The target is an EexN family lipoprotein, possibly just one domain of it: MKKILILITAMFLFGCNEKIYTVEDFKNNKELLDEYRKKCKNGEIDGDSLNCQNSHKAMIGLSRPTNTGKWTD

The starting binder is an antibody Fv: VH: EVQLVQSGAEVKKPGESLKISCKGSGYTFTSYKMGWVRQMPGKGLEWMGIIKPSKGVTRYSPSFQGQVTISADKSISTAYLQWSSLKASDTAMYYCARYLGPLNIIAFWGQGTLVTVSS VL: DIVMTQSPDSLAVSLGERATINCKSSQSLYNSEFQQSGLAWYQQKPGQPPKLLIYWVNIRDSGVPDRFSGSGSGTDFTLTISSLQAEDVAVYYCQQYYKYPLTFGQGTKVEIK

Predicted complex (target, then binder):
Amino acid sequence: MKKILILITAMFLFGCNEKIYTVEDFKNNKELLDEYRKKCKNGEIDGDSLNCQNSHKAMIGLSRPTNTGKWTD
Amino acid sequence: EVQLVQSGAEVKKPGESLKISCKGSGYTFTSYKMGWVRQMPGKGLEWMGIIKPSKGVTRYSPSFQGQVTISADKSISTAYLQWSSLKASDTAMYYCARYLGPLNIIAFWGQGTLVTVSS
Amino acid sequence: DIVMTQSPDSLAVSLGERATINCKSSQSLYNSEFQQSGLAWYQQKPGQPPKLLIYWVNIRDSGVPDRFSGSGSGTDFTLTISSLQAEDVAVYYCQQYYKYPLTFGQGTKVEIK
């Protein structure tokens, strides 16, 4: 069990250019979302990057009521 | 600290050419789109166009297509707006605008460049 | 081109009272990839460049006071200032970023009554 967790952690460290966070990663971690909201605005990372896109999708999702059927177009 | 610093005010005559500049600093210039917005005296905001400095790809509002040229020099982190032949109706404030990220949300605005074209 | 129409053109509101600005688009601004409408609000104080207030309809930019809120969907959008302050005297613009060319509303001037 510990060895499997270590392997999974190592694979995250060797992702593409940097660790890619999912929309769910951002939704579940306010500090991470706040960090990337700042980085994406201030130009610390590529504004068109997947992390910046996913942070926007997370911000939108968190801004909604849980009952999405009332708000959708 | 993101800063967009535009070139100074211009007073020109009809028919003259002009190139105004916007220098971006405090961020990776090629990572963000840069746009231009016109505001005629006492009027609202008009989107003119956008450039992706990494490849120099541009897109213009139909109202400005063929009327201006948007370009960038990524070696000096500078975007440009250029006229080959100014008209009196080009008298306006011109803002450069740095976009936030995945879509065209304007996060930062330059201080503006006043262009006055009069005979 | 997507036409953005604001109402009213000007608005006079007493200090501490609510200001409501409407913005209507000629077509839906809904972006299915982001699952939200591509709509932003800008504030322009006299003699200053515009400043981003709200994007994605209801997300305040950092540093924007809580009294500013946005709502709406599809084609109908609202900016609300819950308790008008003296420093809120400005022209407010909606802008769609759903489709090129990007377009602004004509602006709504907010004054103190």

All structures and binding effects described here are computed, and none is measured. Numbering is sequential along each chain. Binder residues are marked VH or VL, and unmarked residues belong to the target.

The site has two helical stretches joined by a loop, Gly43 to Asp48, that carries three acidic side chains. VH covers this loop, VL covers the stretch from His56 to Arg64, and both chains reach Lys41 and His56. Each step applies swaps to the reference, the best design so far.

## Step 1: VL I59V

VL Ile59, in CDR-L2, rests against Met59 and Ile60. Shortening it to valine is predicted to be harmful, so the starting design remains the reference. Valine keeps Met59 but loses Ile60, suggesting that the extra carbon helps span this hydrophobic pair.

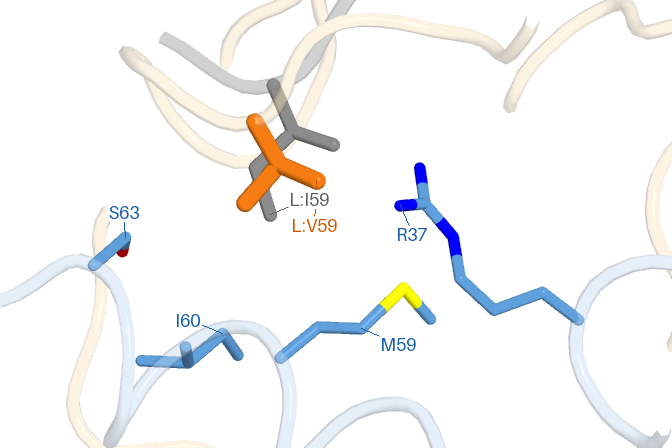
VL I59V near Met59 and Ile60, with the old side chain gray, the new one orange and target residues blue. Dashes in these pictures mark polar contacts in a single prediction; some don't hold up in repeat predictions, and the text doesn't count them.

## Step 2: VH S31Y, VL Y30F

VH Ser31 only grazes Asp46 and Gly47, and VL Tyr30 has no stable contact. The modelled interaction gets stronger, and both swaps enter the reference. VH Tyr31 lies against Ile45 and Asp46, while VH Lys52 gains a salt bridge to Asp48. Since VL Phe30 still makes no lasting contact, fuller coverage of the loop is the likelier cause.

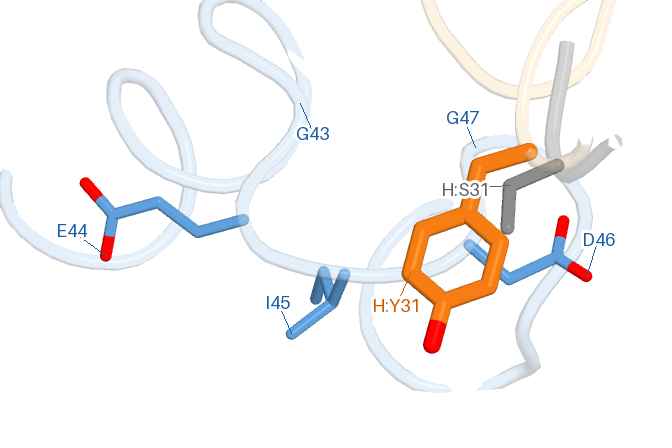
VH S31Y beside the loop from Gly43 to Gly47.

## Step 3: VH Y31R, G101Y, P102T

VH Tyr31 covers Ile45 and Asp46, VH Gly101 brushes Gly47, Asp48 and His56, and VH Pro102 meets Gln53 and His56. By the model, this variant is less likely to bind, and it is dropped. VH Thr102 gains a backbone hydrogen bond to Asp48, but VH Arg31 misses Ile45 and the VH Lys52 salt bridge disappears. These losses may outweigh any benefit of positive charge near the acidic loop.

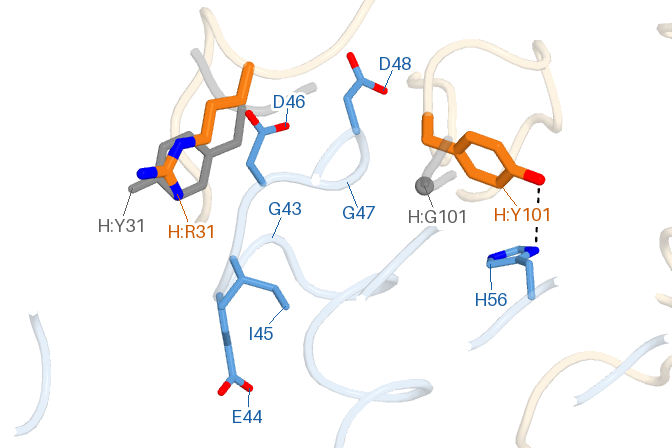
VH Y31R and G101Y with Gly43 to Asp48 and His56.

## Step 4: VL F34V, N58D, S62T

VL Phe34 spans Gln53, His56, Lys57 and Ile60. VL Asn58 hydrogen-bonds to Ser63, and VL Ser62 to Lys41. The combination is predicted to be very harmful, and the reference stands. No reliable binding geometry emerges, so the loss of the broad aromatic contact is only a suspected cause.

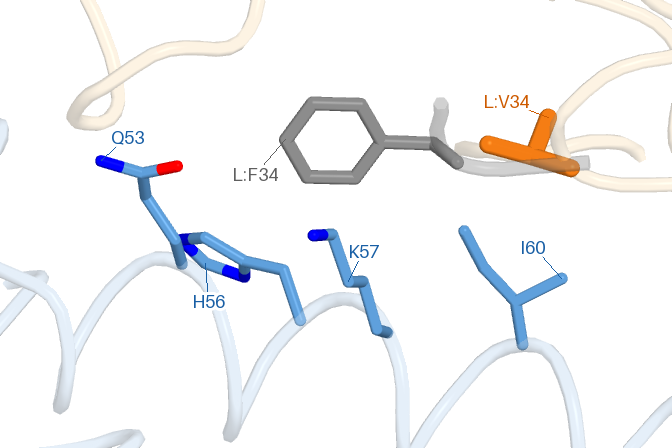
VL F34V with Gln53, His56, Lys57 and Ile60.

## Step 5: VH P102F, VL F34L, VL L102R

VH Pro102 and VL Phe34 both touch Gln53 and His56, whereas VL Leu102 has no regular target partner. The modelled interaction gets much weaker, and nothing is kept. VL Leu34 holds Lys57 and Ile60 but gives up Gln53 and His56. VH Phe102 also leaves His56, and VL Glu33 loses its salt bridge to Lys57. A looser fit along this helix is a plausible reason.

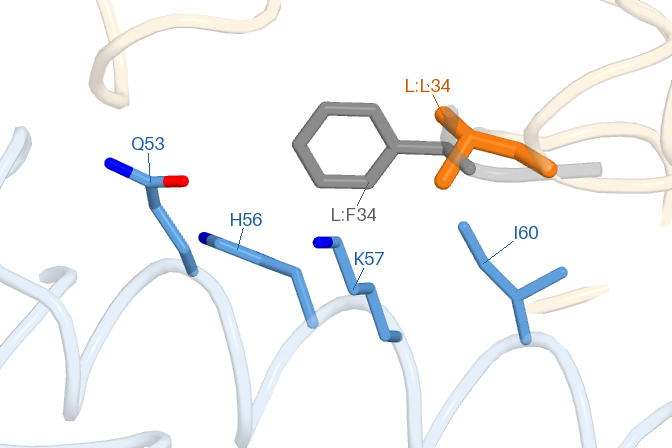
VL F34L facing Gln53, His56, Lys57 and Ile60.

## Step 6: VH R98L, VL E33D

VH Arg98 hydrogen-bonds to the Lys41 backbone, and VL Glu33 lies along Lys57 in a salt bridge. Together the swaps are predicted to be harmful and are set aside. Leucine's side chain cannot donate that hydrogen bond, and the shorter aspartate keeps the salt bridge without the packing. Either loss could matter.

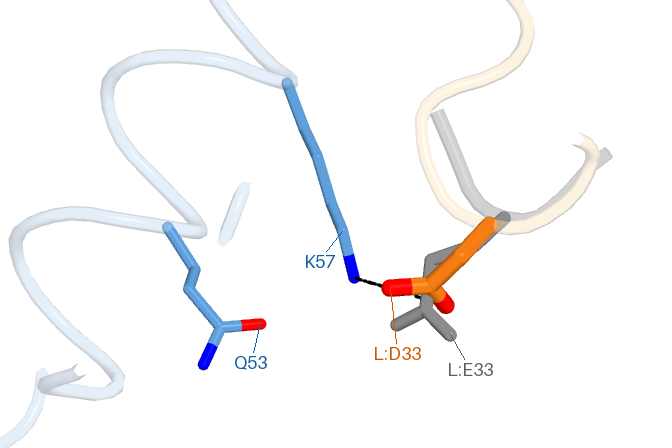
VL E33D near Gln53 and Lys57.

## Step 7: VH P102D, VL Y55D

VH Pro102 sits against Gln53 and His56, and the framework residue VL Tyr55 also touches His56. With two aspartates, the design is far less likely to bind, by the model, and is discarded. VH Asp102 makes a backbone hydrogen bond to Asp48 but brings like charges together, while VL Asp55 loses hold of the target. Repulsion and reduced packing on His56 probably both contribute.

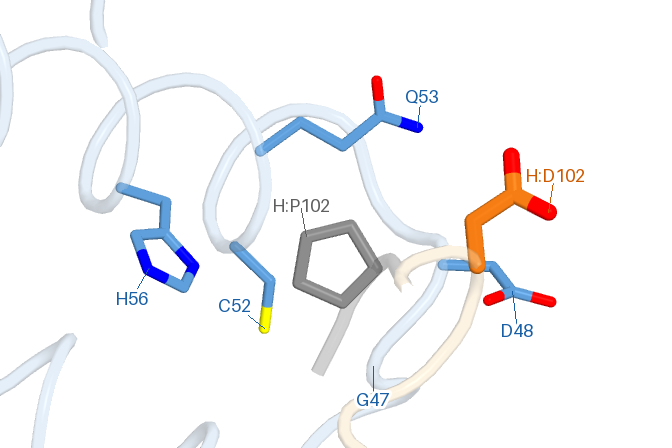
VH P102D among Asp48, Cys52, Gln53 and His56.

## Step 8: VL Y55F

This swap removes the hydroxyl from VL Tyr55, which leans on His56. It is predicted to be harmless but brings no clear gain, so the reference keeps tyrosine. Phenylalanine retains His56 and also reaches Met59, suggesting that the ring alone is enough.

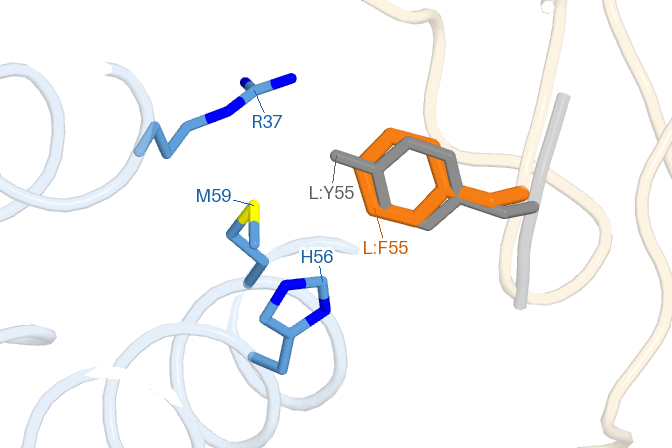
VL Y55F with Arg37, His56 and Met59.

## Step 9: VH G101D, VL Q35R, VL D61N

VH Gly101 lies near Gly47, Asp48 and His56. VL Gln35 makes a backbone hydrogen bond to Arg64, and VL Asp61 a salt bridge to Lys41. Binding becomes far less likely, by the model, leaving the reference unchanged. The variant cannot be placed with confidence. Adding an acid near Asp48 and removing one beside Lys41 are both possible causes.

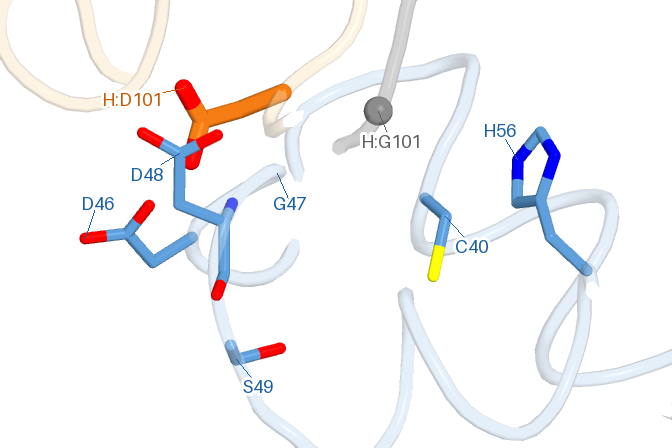
VH G101D, laid onto the earlier design's pose, near Asp46, Gly47, Asp48 and His56.

## Step 10: VH G26Y, R98L, G101H

VH Gly26 skims Asn42, VH Arg98 bonds to the Lys41 backbone, and VH Gly101 borders the loop. These swaps are predicted to be very harmful and are not kept. There is no trustworthy complex to explain why, though large rings may fit poorly where the glycines sit.

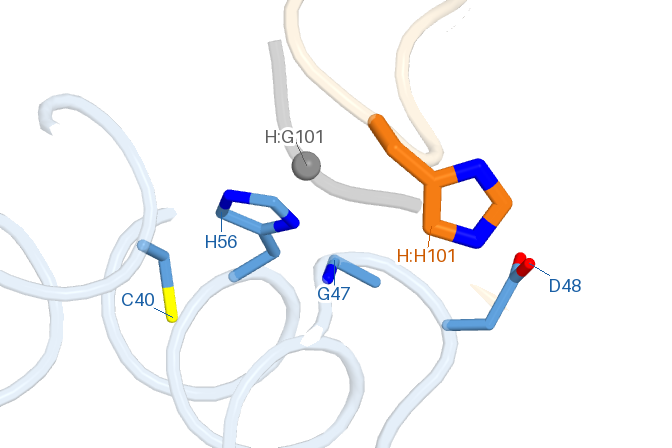
VH G101H with Cys40, Gly47, Asp48 and His56.

## Step 11: VH F108P

VH Phe108, in CDR-H3, presses against Lys41. With proline the modelled interaction gets weaker, so phenylalanine stays. That contact vanishes, and VH Leu100 and VH Pro102 both lose His56. Besides removing the aromatic surface, proline may reshape CDR-H3.

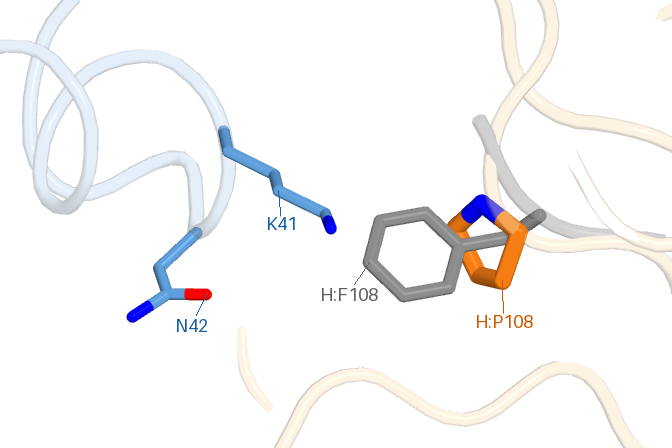
VH F108P beside Lys41 and Asn42.

## Step 12: VH G101F, VL N58P, VL S62Y

VH Gly101 lightly touches the loop and His56, while VL Asn58 and VL Ser62 hydrogen-bond to Ser63 and Lys41, respectively. The modelled interaction becomes far weaker, and the reference holds. VH Phe101 settles against Gly47 and Asp48, but both hydrogen bonds are gone. Their loss, or backbone strain from the new residues, may outweigh the added packing.

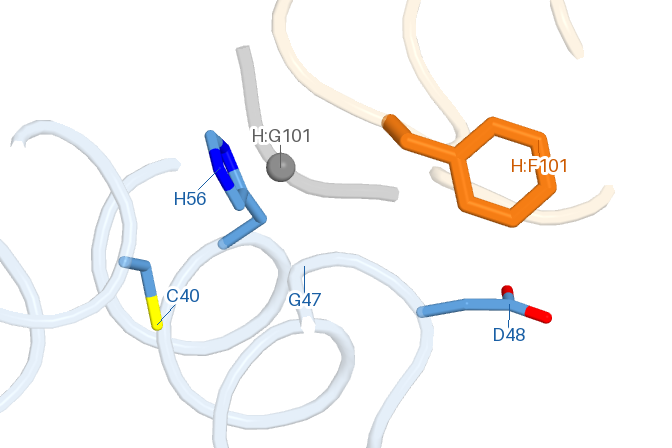
VH G101F near Cys40, Gly47, Asp48 and His56.

## Step 13: VH Y27I

VH Tyr27, in CDR-H1, rests on Gly43. Isoleucine is predicted to be helpful and joins the reference. It contacts Glu44, and other contacts shift: VH Tyr31 reaches Gly43, VH Arg98 bonds to the Asn42 backbone, and VH Leu103 meets His56, while VH Tyr32 releases Cys40 and Gly43. The smaller side chain may let VH seat better on the loop.

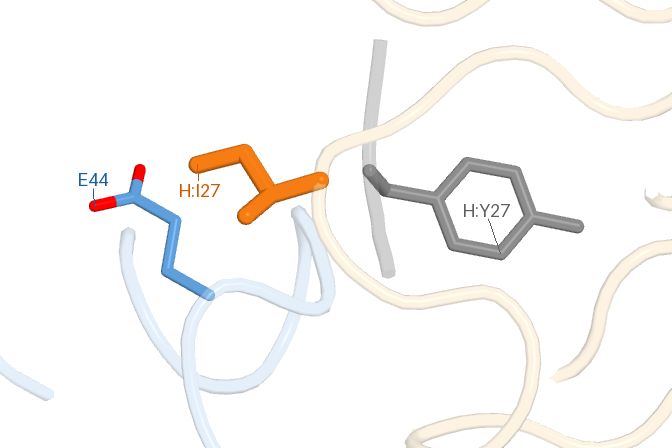
VH Y27I beside Glu44, with the old binder laid onto the new pose.

## Step 14: VH Y31F, VL F34V, VL N58S

VH Tyr31 now covers Gly43 to Asp46, VL Phe34 spans the helix from Gln53 to Ile60, and VL Asn58 just reaches Ser63. The set is predicted to be very harmful and is dropped. VH Phe31 and VL Ser58 preserve the old contacts, but VL Val34 loses Gln53 and His56. VL Tyr55 and VL Trp56 also let go of His56. This points to VL F34V, although it is not tested alone.

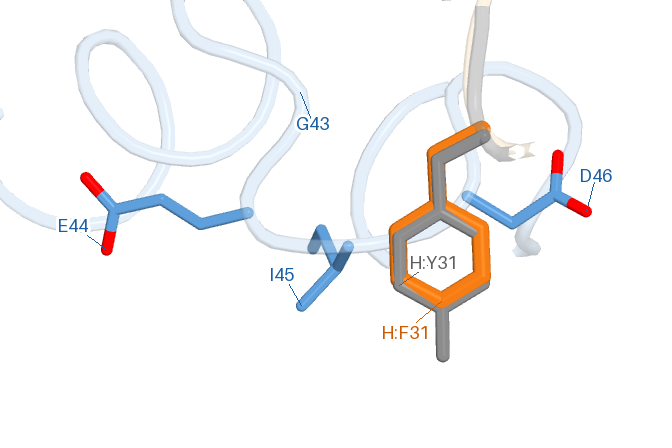
VH Y31F along Gly43, Glu44, Ile45 and Asp46.

## Step 15: VL F30Y

VL Phe30, which has no persistent target contact, returns to the original tyrosine. The modelled interaction is essentially unchanged, and the reference keeps phenylalanine. Tyrosine does not engage the target either, which supports VH S31Y as the source of the gain in step 2.

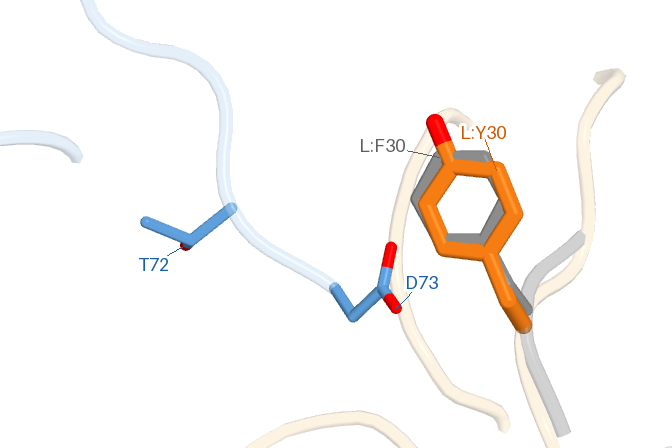
VL F30Y with Thr72 and Asp73.

## Step 16: VH P102S, VH L103M, VL Y55F

VH Pro102 touches Cys52, Gln53 and His56. VH Leu103 and VL Tyr55 also meet His56, and the tyrosine hydrogen-bonds to Arg37. By the model, the variant is more likely to bind, and it becomes the reference. VH Ser102 bonds to Asp48 through both backbone and side chain, VH Met103 keeps His56, and VL Phe55 trades Arg37 for Met59. Since VL Y55F alone is neutral in step 8, the VH swaps probably supply the gain, perhaps through the serine hydroxyl, but their effects are not separated.

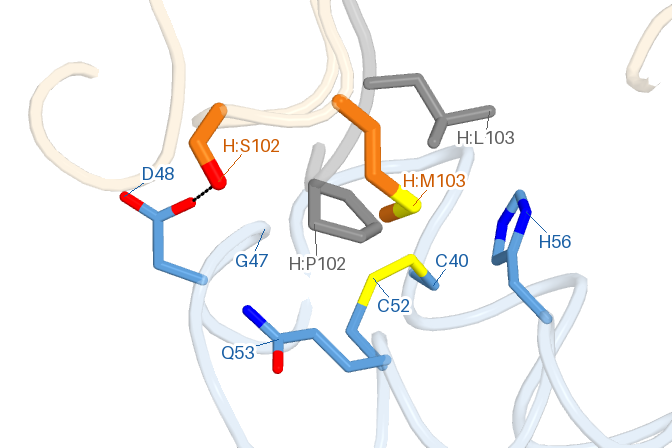
VH P102S and L103M near Asp48, Gln53 and His56, with the old binder laid onto the new pose.

## What the predictions favor

The best design overall carries VH Y27I, S31Y, P102S and L103M with VL Y30F and Y55F. Its interface is confidently modelled, and it is predicted to be far more likely to bind than the start.

Its sequence is: VH: EVQLVQSGAEVKKPGESLKISCKGSGITFTYYKMGWVRQMPGKGLEWMGIIKPSKGVTRYSPSFQGQVTISADKSISTAYLQWSSLKASDTAMYYCARYLGSMNIIAFWGQGTLVTVSS VL: DIVMTQSPDSLAVSLGERATINCKSSQSLFNSEFQQSGLAWYQQKPGQPPKLLIFWVNIRDSGVPDRFSGSGSGTDFTLTISSLQAEDVAVYYCQQYYKYPLTFGQGTKVEIK

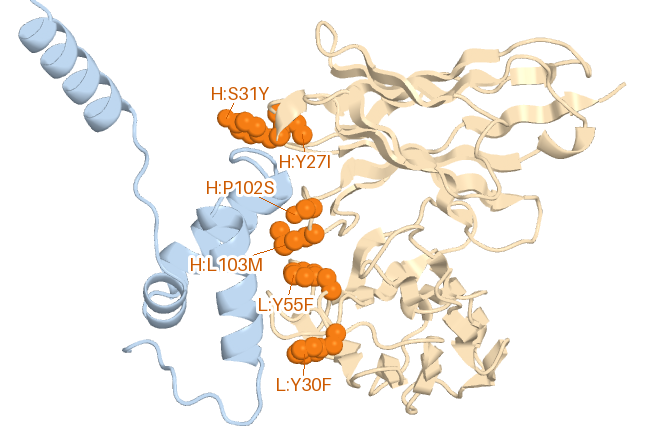
The final complex, with the target pale blue, the binder pale orange and side chains that differ from the start as orange spheres.

On the acidic loop, the predictions favor isoleucine over tyrosine at VH 27 and a broad ring such as tyrosine at VH 31. Asp48 is met by VH Lys52 and by a small hydrogen-bond donor, VH Ser102, which is favored in combination with VH Met103.

The helix around His56 and Ile60 appears to want aromatic and hydrophobic cover: phenylalanine at VL 34, tyrosine or phenylalanine at VL 55, and isoleucine at VL 59, alongside VL Trp56. At Lys41, the favored design combines packing from VH Phe108, a hydrogen bond from VH Arg98 to the backbone, and a salt bridge from VL Asp61.

The predictions argue against valine at VL 59 and proline at VH 108. On evidence from combined swaps only, they also discourage shrinking VL Phe34, replacing VH Gly101 or VH Arg98, and placing acids next to Asp48 or at VL 55.